The surface we are looking at belongs to TsaE, a tRNA threonylcarbamoyladenosine biosynthesis protein from Bacillota. Our binder, an antibody Fv, covers a patch made of arginine-rich strands, a helical stretch bearing glutamates, and neighboring loops with aromatic side chains.

The target sequence: MTERITNSPEETQELGASFAPLVASGGVIALFGGMGMGKTAFVRGLAAGLGLDAEVASPTFALVNDYGGRPPLVHFDMYRVTGWEDLYSTGFFDYLDAGAILAIEWSENIEAALPADAIRVYFSRLGESQRRIRWQAPARSV

The starting binder: VH: QVQLQESGPGLVKPSETLSLTCTVSGFDITFFKLHWVRQAPGKGLEWLGVIDEFEETYYNTPFTSRLTISVDTSKNQFSLKLSSVTAADTAVYYCARENGGSLDHWGQGTLVTVSS VL: EIVLTQSPDFQSVTPKEKVTITCRASQSIDKNLHWYQQKPDQSPKLLIKHADILMSGIPSRFSGSGSGTDFTLTINSLEAEDAATYYCQQDDDKPLTFGQGTKLEIK

Predicted complex (target, then binder):
Amino acid sequence: MTERITNSPEETQELGASFAPLVASGGVIALFGGMGMGKTAFVRGLAAGLGLDAEVASPTFALVNDYGGRPPLVHFDMYRVTGWEDLYSTGFFDYLDAGAILAIEWSENIEAALPADAIRVYFSRLGESQRRIRWQAPARSV
Amino acid sequence: QVQLQESGPGLVKPSETLSLTCTVSGFDITFFKLHWVRQAPGKGLEWLGVIDEFEETYYNTPFTSRLTISVDTSKNQFSLKLSSVTAADTAVYYCARENGGSLDHWGQGTLVTVSS
Amino acid sequence: EIVLTQSPDFQSVTPKEKVTITCRASQSIDKNLHWYQQKPDQSPKLLIKHADILMSGIPSRFSGSGSGTDFTLTINSLEAEDAATYYCQQDDDKPLTFGQGTKLEIK
Repeated sequence: MTERITNSPEETQELGASFAPLVASGGVIALFGGMGMGKTAFVRGLAAGLGLDAEVASPTFALVNDYGGRPPLVHFDMYRVTGWEDLYSTGFFDYLDAGAILAIEWSENIEAALPADAIRVYFSRLGESQRRIRWQAPARSV
Repeated sequence: QVQLQESGPGLVKPSETLSLTCTVSGFDITFFKLHWVRQAPGKGLEWLGVIDEFEETYYNTPFTSRLTISVDTSKNQFSLKLSSVTAADTAVYYCARENGGSLDHWGQGTLVTVSS
Repeated sequence: EIVLTQSPDFQSVTPKEKVTITCRASQSIDKNLHWYQQKPDQSPKLLIKHADILMSGIPSRFSGSGSGTDFTLTINSLEAEDAATYYCQQDDDKPLTFGQGTKLEIK
């Protein structure tokens, strides 16, 4: 288990940027946790760490934002996803098959569809500005 | 198919420890927060506590000194132990899985009666 | 601790009528409010998550609304099978809490 306690949205963004090397050539970062836990700030940091000049915001109505890059950073909000048909309509499987970088808010709703090598990141609130962010290190090369 | 099922003794003597196991199937227990909730006869729902994906626990305030929640990932089970029980602990006990803050799947419940 | 207060505690209702149940939180919980139905001798069943998202398999006559402190569960045309006790629950902060319940009976 690895853990970081952040004391501001800026620290959460810094942590997000530090994940960029882990997925720079494609991969899935699955974000777990309730509303207001800093998941979008994390994605903003990830985008910056990948060298993207994107205005990151939660993909509310669109369900998905594609921020470009090679491979592209694709930001999903699964908040309203309740079944397999909803998930297909987001284009999730197409982006996954294409080797995109997927950052997925509300991954609880699509846990069964996550690849085994997804990096799972868990957010919880410790205080008004303080967040506890925990993840398991990805499997190592042999 | 996601399923949860409580098991354990239905009768416990006062001052002893109530011990229940929840067996789950259809999902990997290590990816979800898992809860215990109880309901005294004719009363509302009372949250007891949770064990998270990292085996950390949080217990409701009245139970912090008596309650233990633990997980056995090899058996796809988690358990509840409530020590020093009294008649006030008589209730139906439910295990439940959390999905993003809601409890989306519940066990059938098991009645535990505390009586001499 | 966040207190959830439901209203009414009890309601006797005629079939096909509209039913409204309210839940008020002691502080803002955004949309971190969930609704459950519990029939006699059964476990609770999640109806609506995050104030307004209807769970798969739940009849469309059920709906939820609200944000912040005031939340509403609506049954647009009551059916006899809807006689049950309804609970709200919040997860904005620990401990998780439930409302005291609203019992619906058929006239």

Every structure and every effect on binding described here is computed, not measured. Numbering runs sequentially along each chain, with no antibody scheme. Binder residues are labeled heavy or light, and the rest are the target's. Each variant is built on, and compared with, the best design so far, which we call the parent. Mutations carry forward only when the variant improves on it.

## Variant 1: heavy 99

Heavy Asn99→Val likely favors complex formation, by a large predicted margin. This CDR-H3 position rests against Glu108 both before and after, while light Lys31 loses its contact with Met35. The contacts alone don't explain the gain, though valine may fit the nonpolar stem of the glutamate better. This becomes the parent.

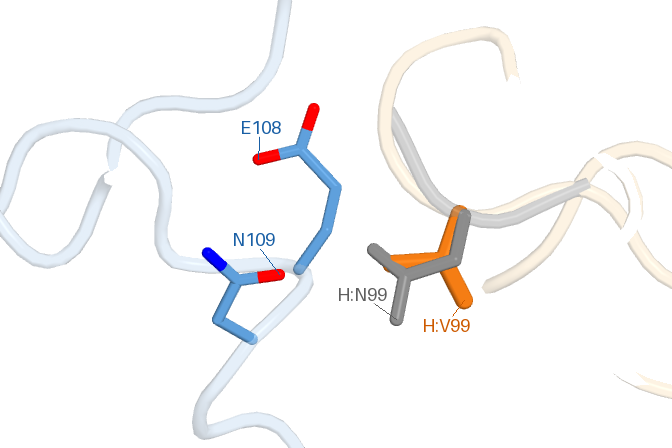
Heavy Asn99→Val beside target Glu108 and Asn109, with the old side chain gray, the new one orange and target residues blue. These views use one predicted model apiece and draw its polar contacts as dashes; the text counts only contacts that most of the models share.

## Variant 2: heavy 31

In the heavy Phe31→Trp variant, the binder's modeled hold on the target is weaker. The phenylalanine, in CDR-H1, lies against Glu111 and Arg120. Tryptophan keeps Arg120 but trades Glu111 for Gln136, and light Lys49 gains a hydrogen bond to the Val81 backbone. Perhaps these additions cannot repay the loss of Glu111.

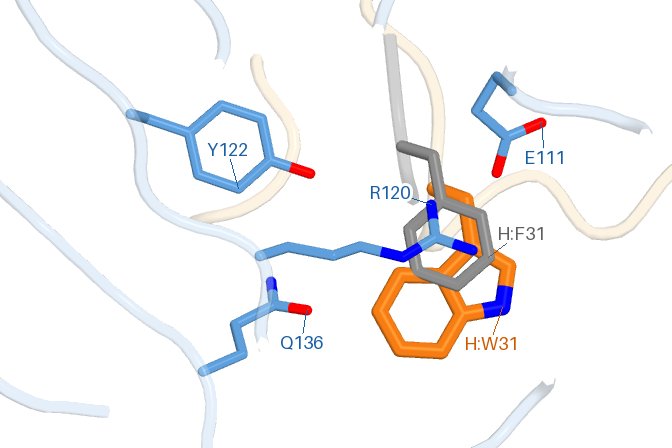
Heavy Phe31→Trp with target Glu111, Arg120, Tyr122 and Gln136.

## Variant 3: heavy 31 and 54, light 92

Taken as a set, heavy Phe31→Val/heavy Phe54→Met/light Asp92→Trp appears to disfavor binding strongly in the prediction. In the parent, heavy Phe54 of CDR-H2 nestles among Met1, Tyr122, Arg134, Trp135 and Gln136, and light Asp92 of CDR-L3 makes a backbone hydrogen bond with Arg125. The variant cannot be placed reliably on the target, so its contacts are unknown and no single mutation takes the blame.

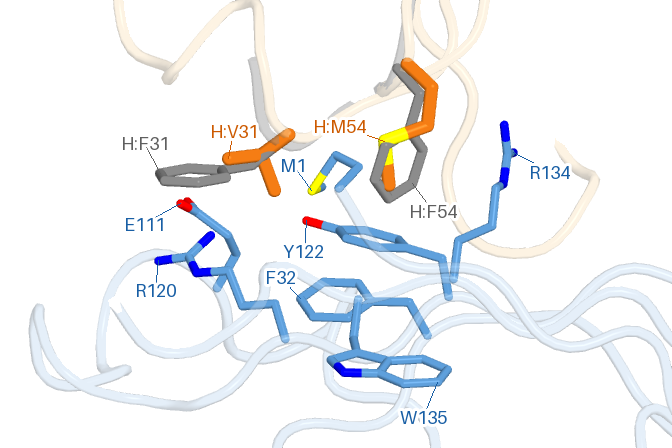
Heavy Phe31→Val/Phe54→Met with target residues including Glu111, Arg120, Tyr122 and Trp135.

## Variant 4: the same three positions

With heavy Phe31→Leu/heavy Phe54→Tyr/light Asp92→Ser, the predicted affinity falls sharply. Leucine removes the ring beside Glu111, tyrosine adds a hydroxyl to a well-surrounded ring, and serine removes a charge near Arg125. Any of these could matter, but again we have no trustworthy pose to inspect.

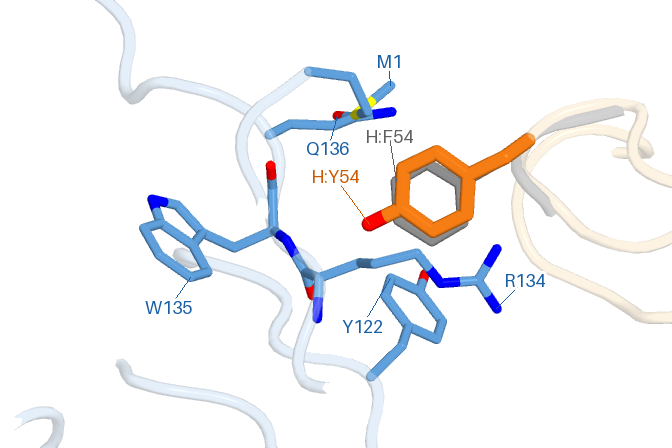
Heavy Phe54→Tyr, laid onto the parent's pose, with target Met1, Tyr122, Arg134, Trp135 and Gln136.

## Variant 5: heavy 53

Next to the parent, the heavy Glu53→Ile variant is predicted to bind far worse. The glutamate, in CDR-H2, leans on Tyr122, whereas the isoleucine variant finds no dependable position. A branched, nonpolar side chain may be a poor substitute for an acid in a loop facing arginine-rich strands.

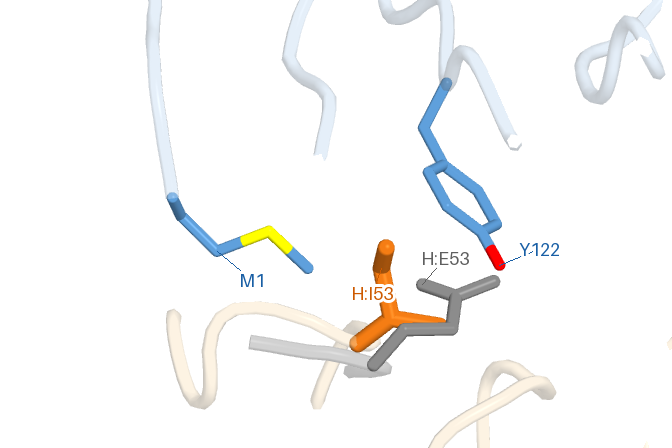
Heavy Glu53→Ile with target Met1 and Tyr122.

## Variant 6: heavy 31

Heavy Phe31→His is predicted to favor complex formation. Histidine preserves the packing against Glu111 and Arg120 and adds a hydrogen bond to Glu111. The likely advantage is a ring of roughly similar size that also offers the carboxylate a polar partner. Our parent now carries heavy His31 and heavy Val99.

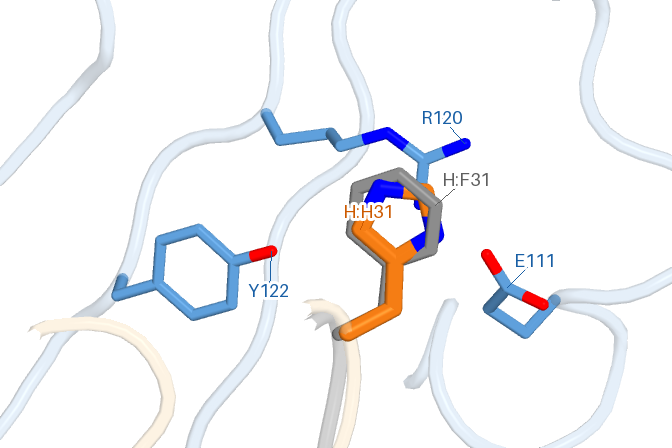
Heavy Phe31→His with target Glu111, Arg120 and Tyr122.

## Variant 7: heavy 53, 56 and 98

In the heavy Glu53→Gln/Glu56→Asp/Glu98→Leu variant, the computed hold on the target is much weaker. Heavy Glu56 forms salt bridges with Arg132 and Arg134, but the shorter aspartate reaches only Arg134. Heavy Gln53 still meets Tyr122, and heavy 98 has no stable target contact in either form. The lost bridge and the two removed charges are all plausible causes, which we cannot separate.

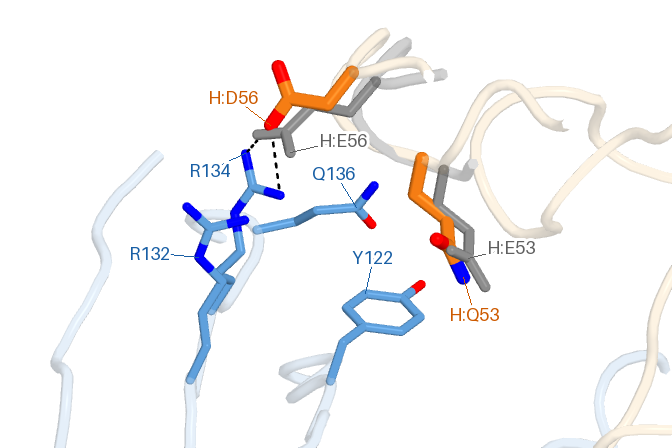
Heavy Glu53→Gln/Glu56→Asp with target Tyr122, Arg132, Arg134 and Gln136.

## Variant 8: heavy 54

On its own, heavy Phe54→Pro appears to disfavor modeled binding severely. No convincing pose emerges. Proline removes the ring that meets Met1, Tyr122, Arg134 and Trp135, and it restricts the backbone, so both packing and loop shape may suffer.

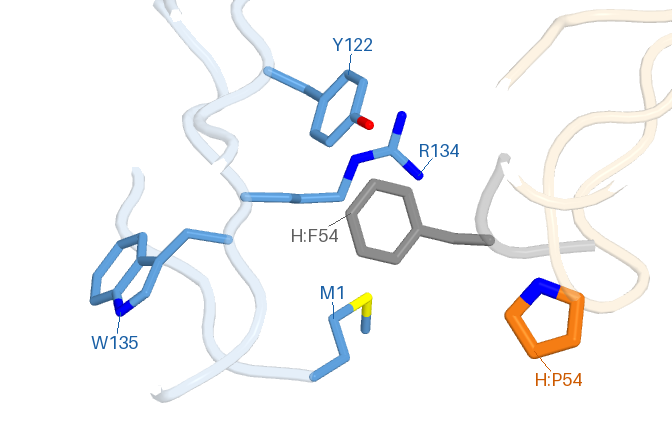
Heavy Phe54→Pro, laid onto the parent's pose, with target Met1, Tyr122, Arg134 and Trp135.

## Variant 9: light 52

With light Asp52→Gly, the expected affinity falls. This CDR-L2 aspartate forms a salt bridge with Arg80, and glycine makes no lasting contact in its place. Light Lys31 also ceases to sit near the like charge of Arg80, but that relief seems too small to compensate.

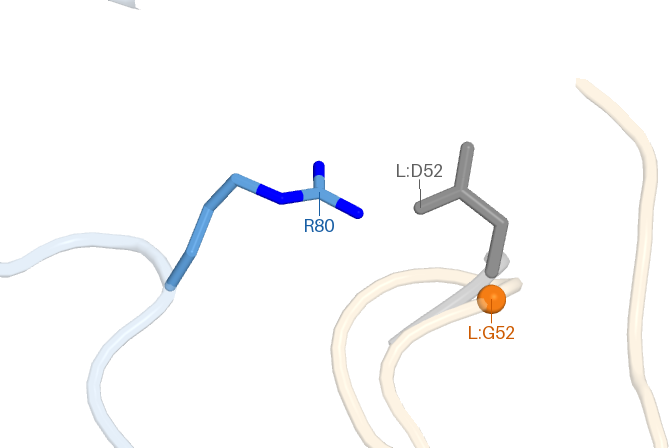
Light Asp52→Gly with target Arg80.

## Variant 10: heavy 53

Compared with the parent, the heavy Glu53→Arg variant binds far worse in the model. Arginine still lies against Tyr122, but heavy Asp52 loses its salt bridge to Arg134. Reversing a charge probably unsettles this acidic loop against the basic strands. That seems to outweigh a new hydrogen bond from light Lys49 to the Val81 backbone and the separation of heavy Glu56 from Glu3.

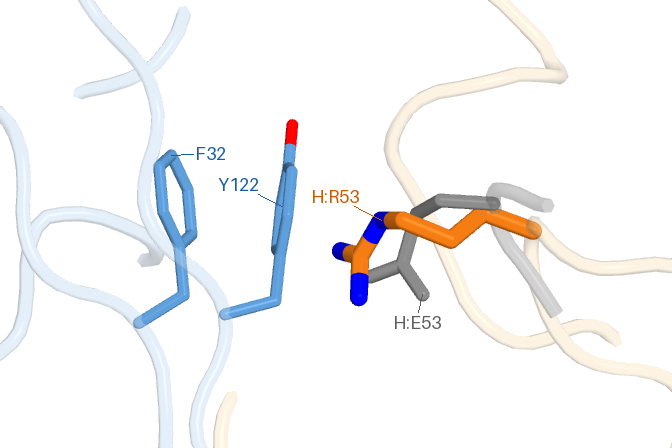
Heavy Glu53→Arg with target Phe32 and Tyr122.

## Variant 11: heavy 53 and 100, light 52

Heavy Glu53→Thr/heavy Gly100→Asn/light Asp52→Ser likely disfavors complex formation, and the predicted loss is large. It replaces the acids that meet Tyr122 and Arg80, and adds a side chain where heavy Gly100 only grazes Trp106 and Glu108. The resulting pose is too uncertain to tell us which change matters.

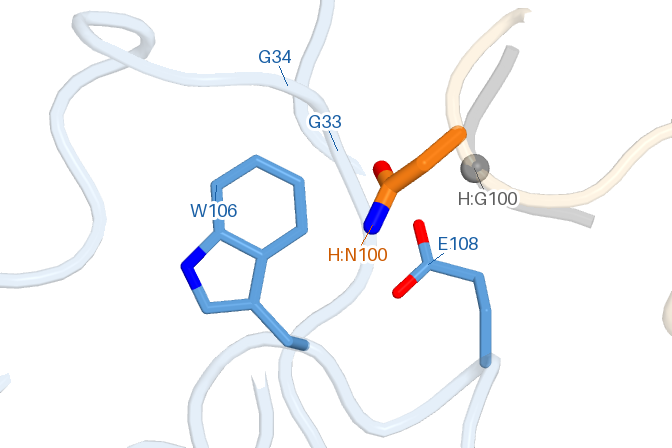
Heavy Gly100→Asn with target Gly33, Gly34, Trp106 and Glu108.

## Variant 12: heavy 31 and 53, light 54

In the heavy His31→Asn/heavy Glu53→Phe/light Leu54→Gln variant, the predicted hold is far weaker. Heavy Asn31 hydrogen-bonds to Glu111 and Tyr122 but leaves Arg120, heavy Phe53 keeps Tyr122, and both now touch target Phe32. Light 54 merely brushes Thr82 either way. Although other contacts appear, heavy Asp52 loses its bridge to Arg134 and heavy Phe54 loses Met1. New contacts, it seems, need not make up for those they displace.

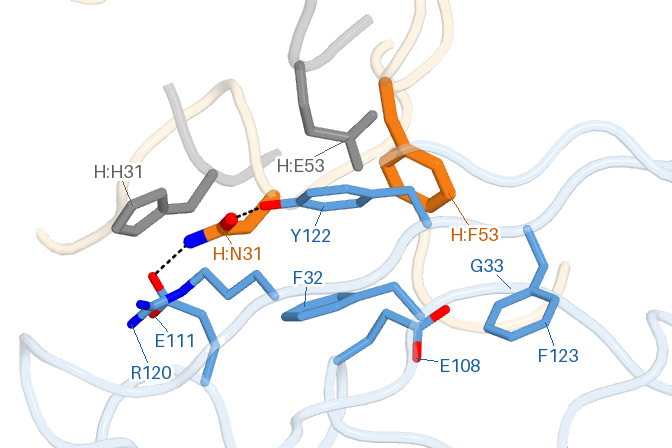
Heavy His31→Asn/Glu53→Phe with target residues including Phe32, Glu111, Arg120 and Tyr122.

## Variant 13: heavy 52

Taken alone, heavy Asp52→Glu appears to disfavor binding in the calculation. The charge is unchanged, yet the salt bridge to Arg134 disappears, and contacts gained elsewhere with Asn109, Val81 and Thr82 do not rescue the variant. We can infer that this bridge depends on side-chain length as well as charge.

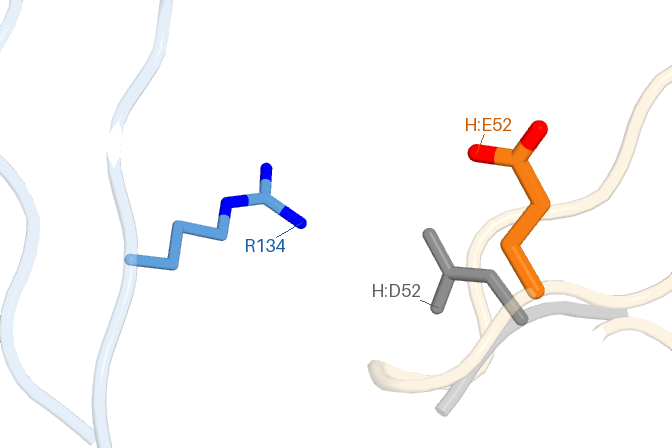
Heavy Asp52→Glu with target Arg134.

## Variant 14: heavy 100

With heavy Gly100→Thr, the computed affinity drops steeply. Threonine presses against Trp106 and Glu108, which glycine scarcely reaches, while light His50 loses its packing on Trp106. Extra bulk in CDR-H3 may therefore be crowding out a useful light-chain contact.

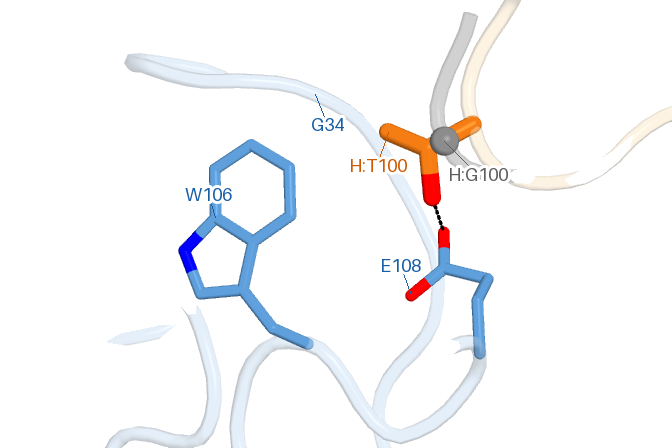
Heavy Gly100→Thr with target Gly34, Trp106 and Glu108.

## Variant 15: heavy 54

Beside the parent, the heavy Phe54→Met variant is expected to bind far worse. Methionine retains Met1, Tyr122 and Arg134 but misses Trp135. Being hydrophobic is apparently not enough here, and a flexible chain may fill the site less well than a flat ring.

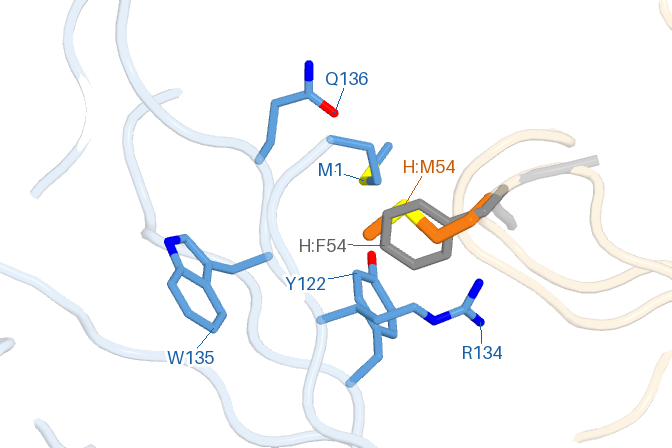
Heavy Phe54→Met with target Met1, Tyr122, Arg134, Trp135 and Gln136.

## Variant 16: heavy 30, 31 and 103

Heavy Thr30→Ser/His31→Arg/Leu103→Phe is predicted to favor complex formation. Heavy Arg31 keeps the packing against Glu111 and Arg120, but loses histidine's hydrogen bond and brings a positive charge near Arg120. Heavy 30 and 103 have no persistent target contact before or after. The contacts do not explain the improvement, and no one mutation can claim it. All three are kept.

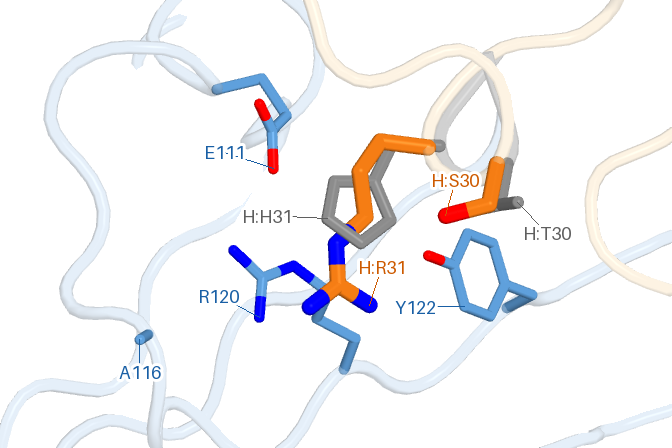
Heavy Thr30→Ser/His31→Arg with target Glu111, Ala116, Arg120 and Tyr122.

## What this surface asks of a binder

The best design of the series is variant 16, which differs from the start by heavy Thr30→Ser/Phe31→Arg/Asn99→Val/Leu103→Phe. Its predicted binding is far better than the start's, and its interface is modeled with confidence.

Its sequence: VH: QVQLQESGPGLVKPSETLSLTCTVSGFDISRFKLHWVRQAPGKGLEWLGVIDEFEETYYNTPFTSRLTISVDTSKNQFSLKLSSVTAADTAVYYCAREVGGSFDHWGQGTLVTVSS VL: EIVLTQSPDFQSVTPKEKVTITCRASQSIDKNLHWYQQKPDQSPKLLIKHADILMSGIPSRFSGSGSGTDFTLTINSLEAEDAATYYCQQDDDKPLTFGQGTKLEIK

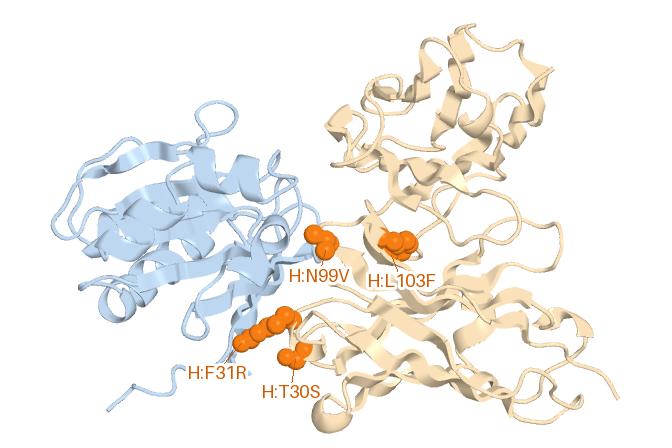
The whole final complex, with the target pale blue, the binder pale orange and side chains that differ from the start as orange spheres.

Against the basic strands, the predictions favor an acidic CDR-H2 built around one phenylalanine. That means heavy Asp52 for Arg134, heavy Glu53 against Tyr122, and heavy Phe54 among Met1, Tyr122, Arg134 and Trp135. Heavy Glu56 bridges to Arg132 and Arg134, though it is never tested alone.

Near the helical stretch, they favor valine at heavy 99, the largest single gain, and glycine at heavy 100. Heavy 31 does best with a side chain that meets both Glu111 and Arg120: histidine, or arginine in the company of heavy Ser30 and heavy Phe103. On the target's loops, light Asp52 supplies an acid for Arg80, and light His50 lies against Tyr79 and Trp106.

The predictions argue against tryptophan at heavy 31, added bulk at heavy 100, a nonpolar or positive residue at heavy 53, and loss of the acid at light 52. Even mild-looking exchanges, glutamate at heavy 52 or methionine at heavy 54, cost predicted affinity, so this surface seems to ask for length and shape as much as for charge and hydrophobicity.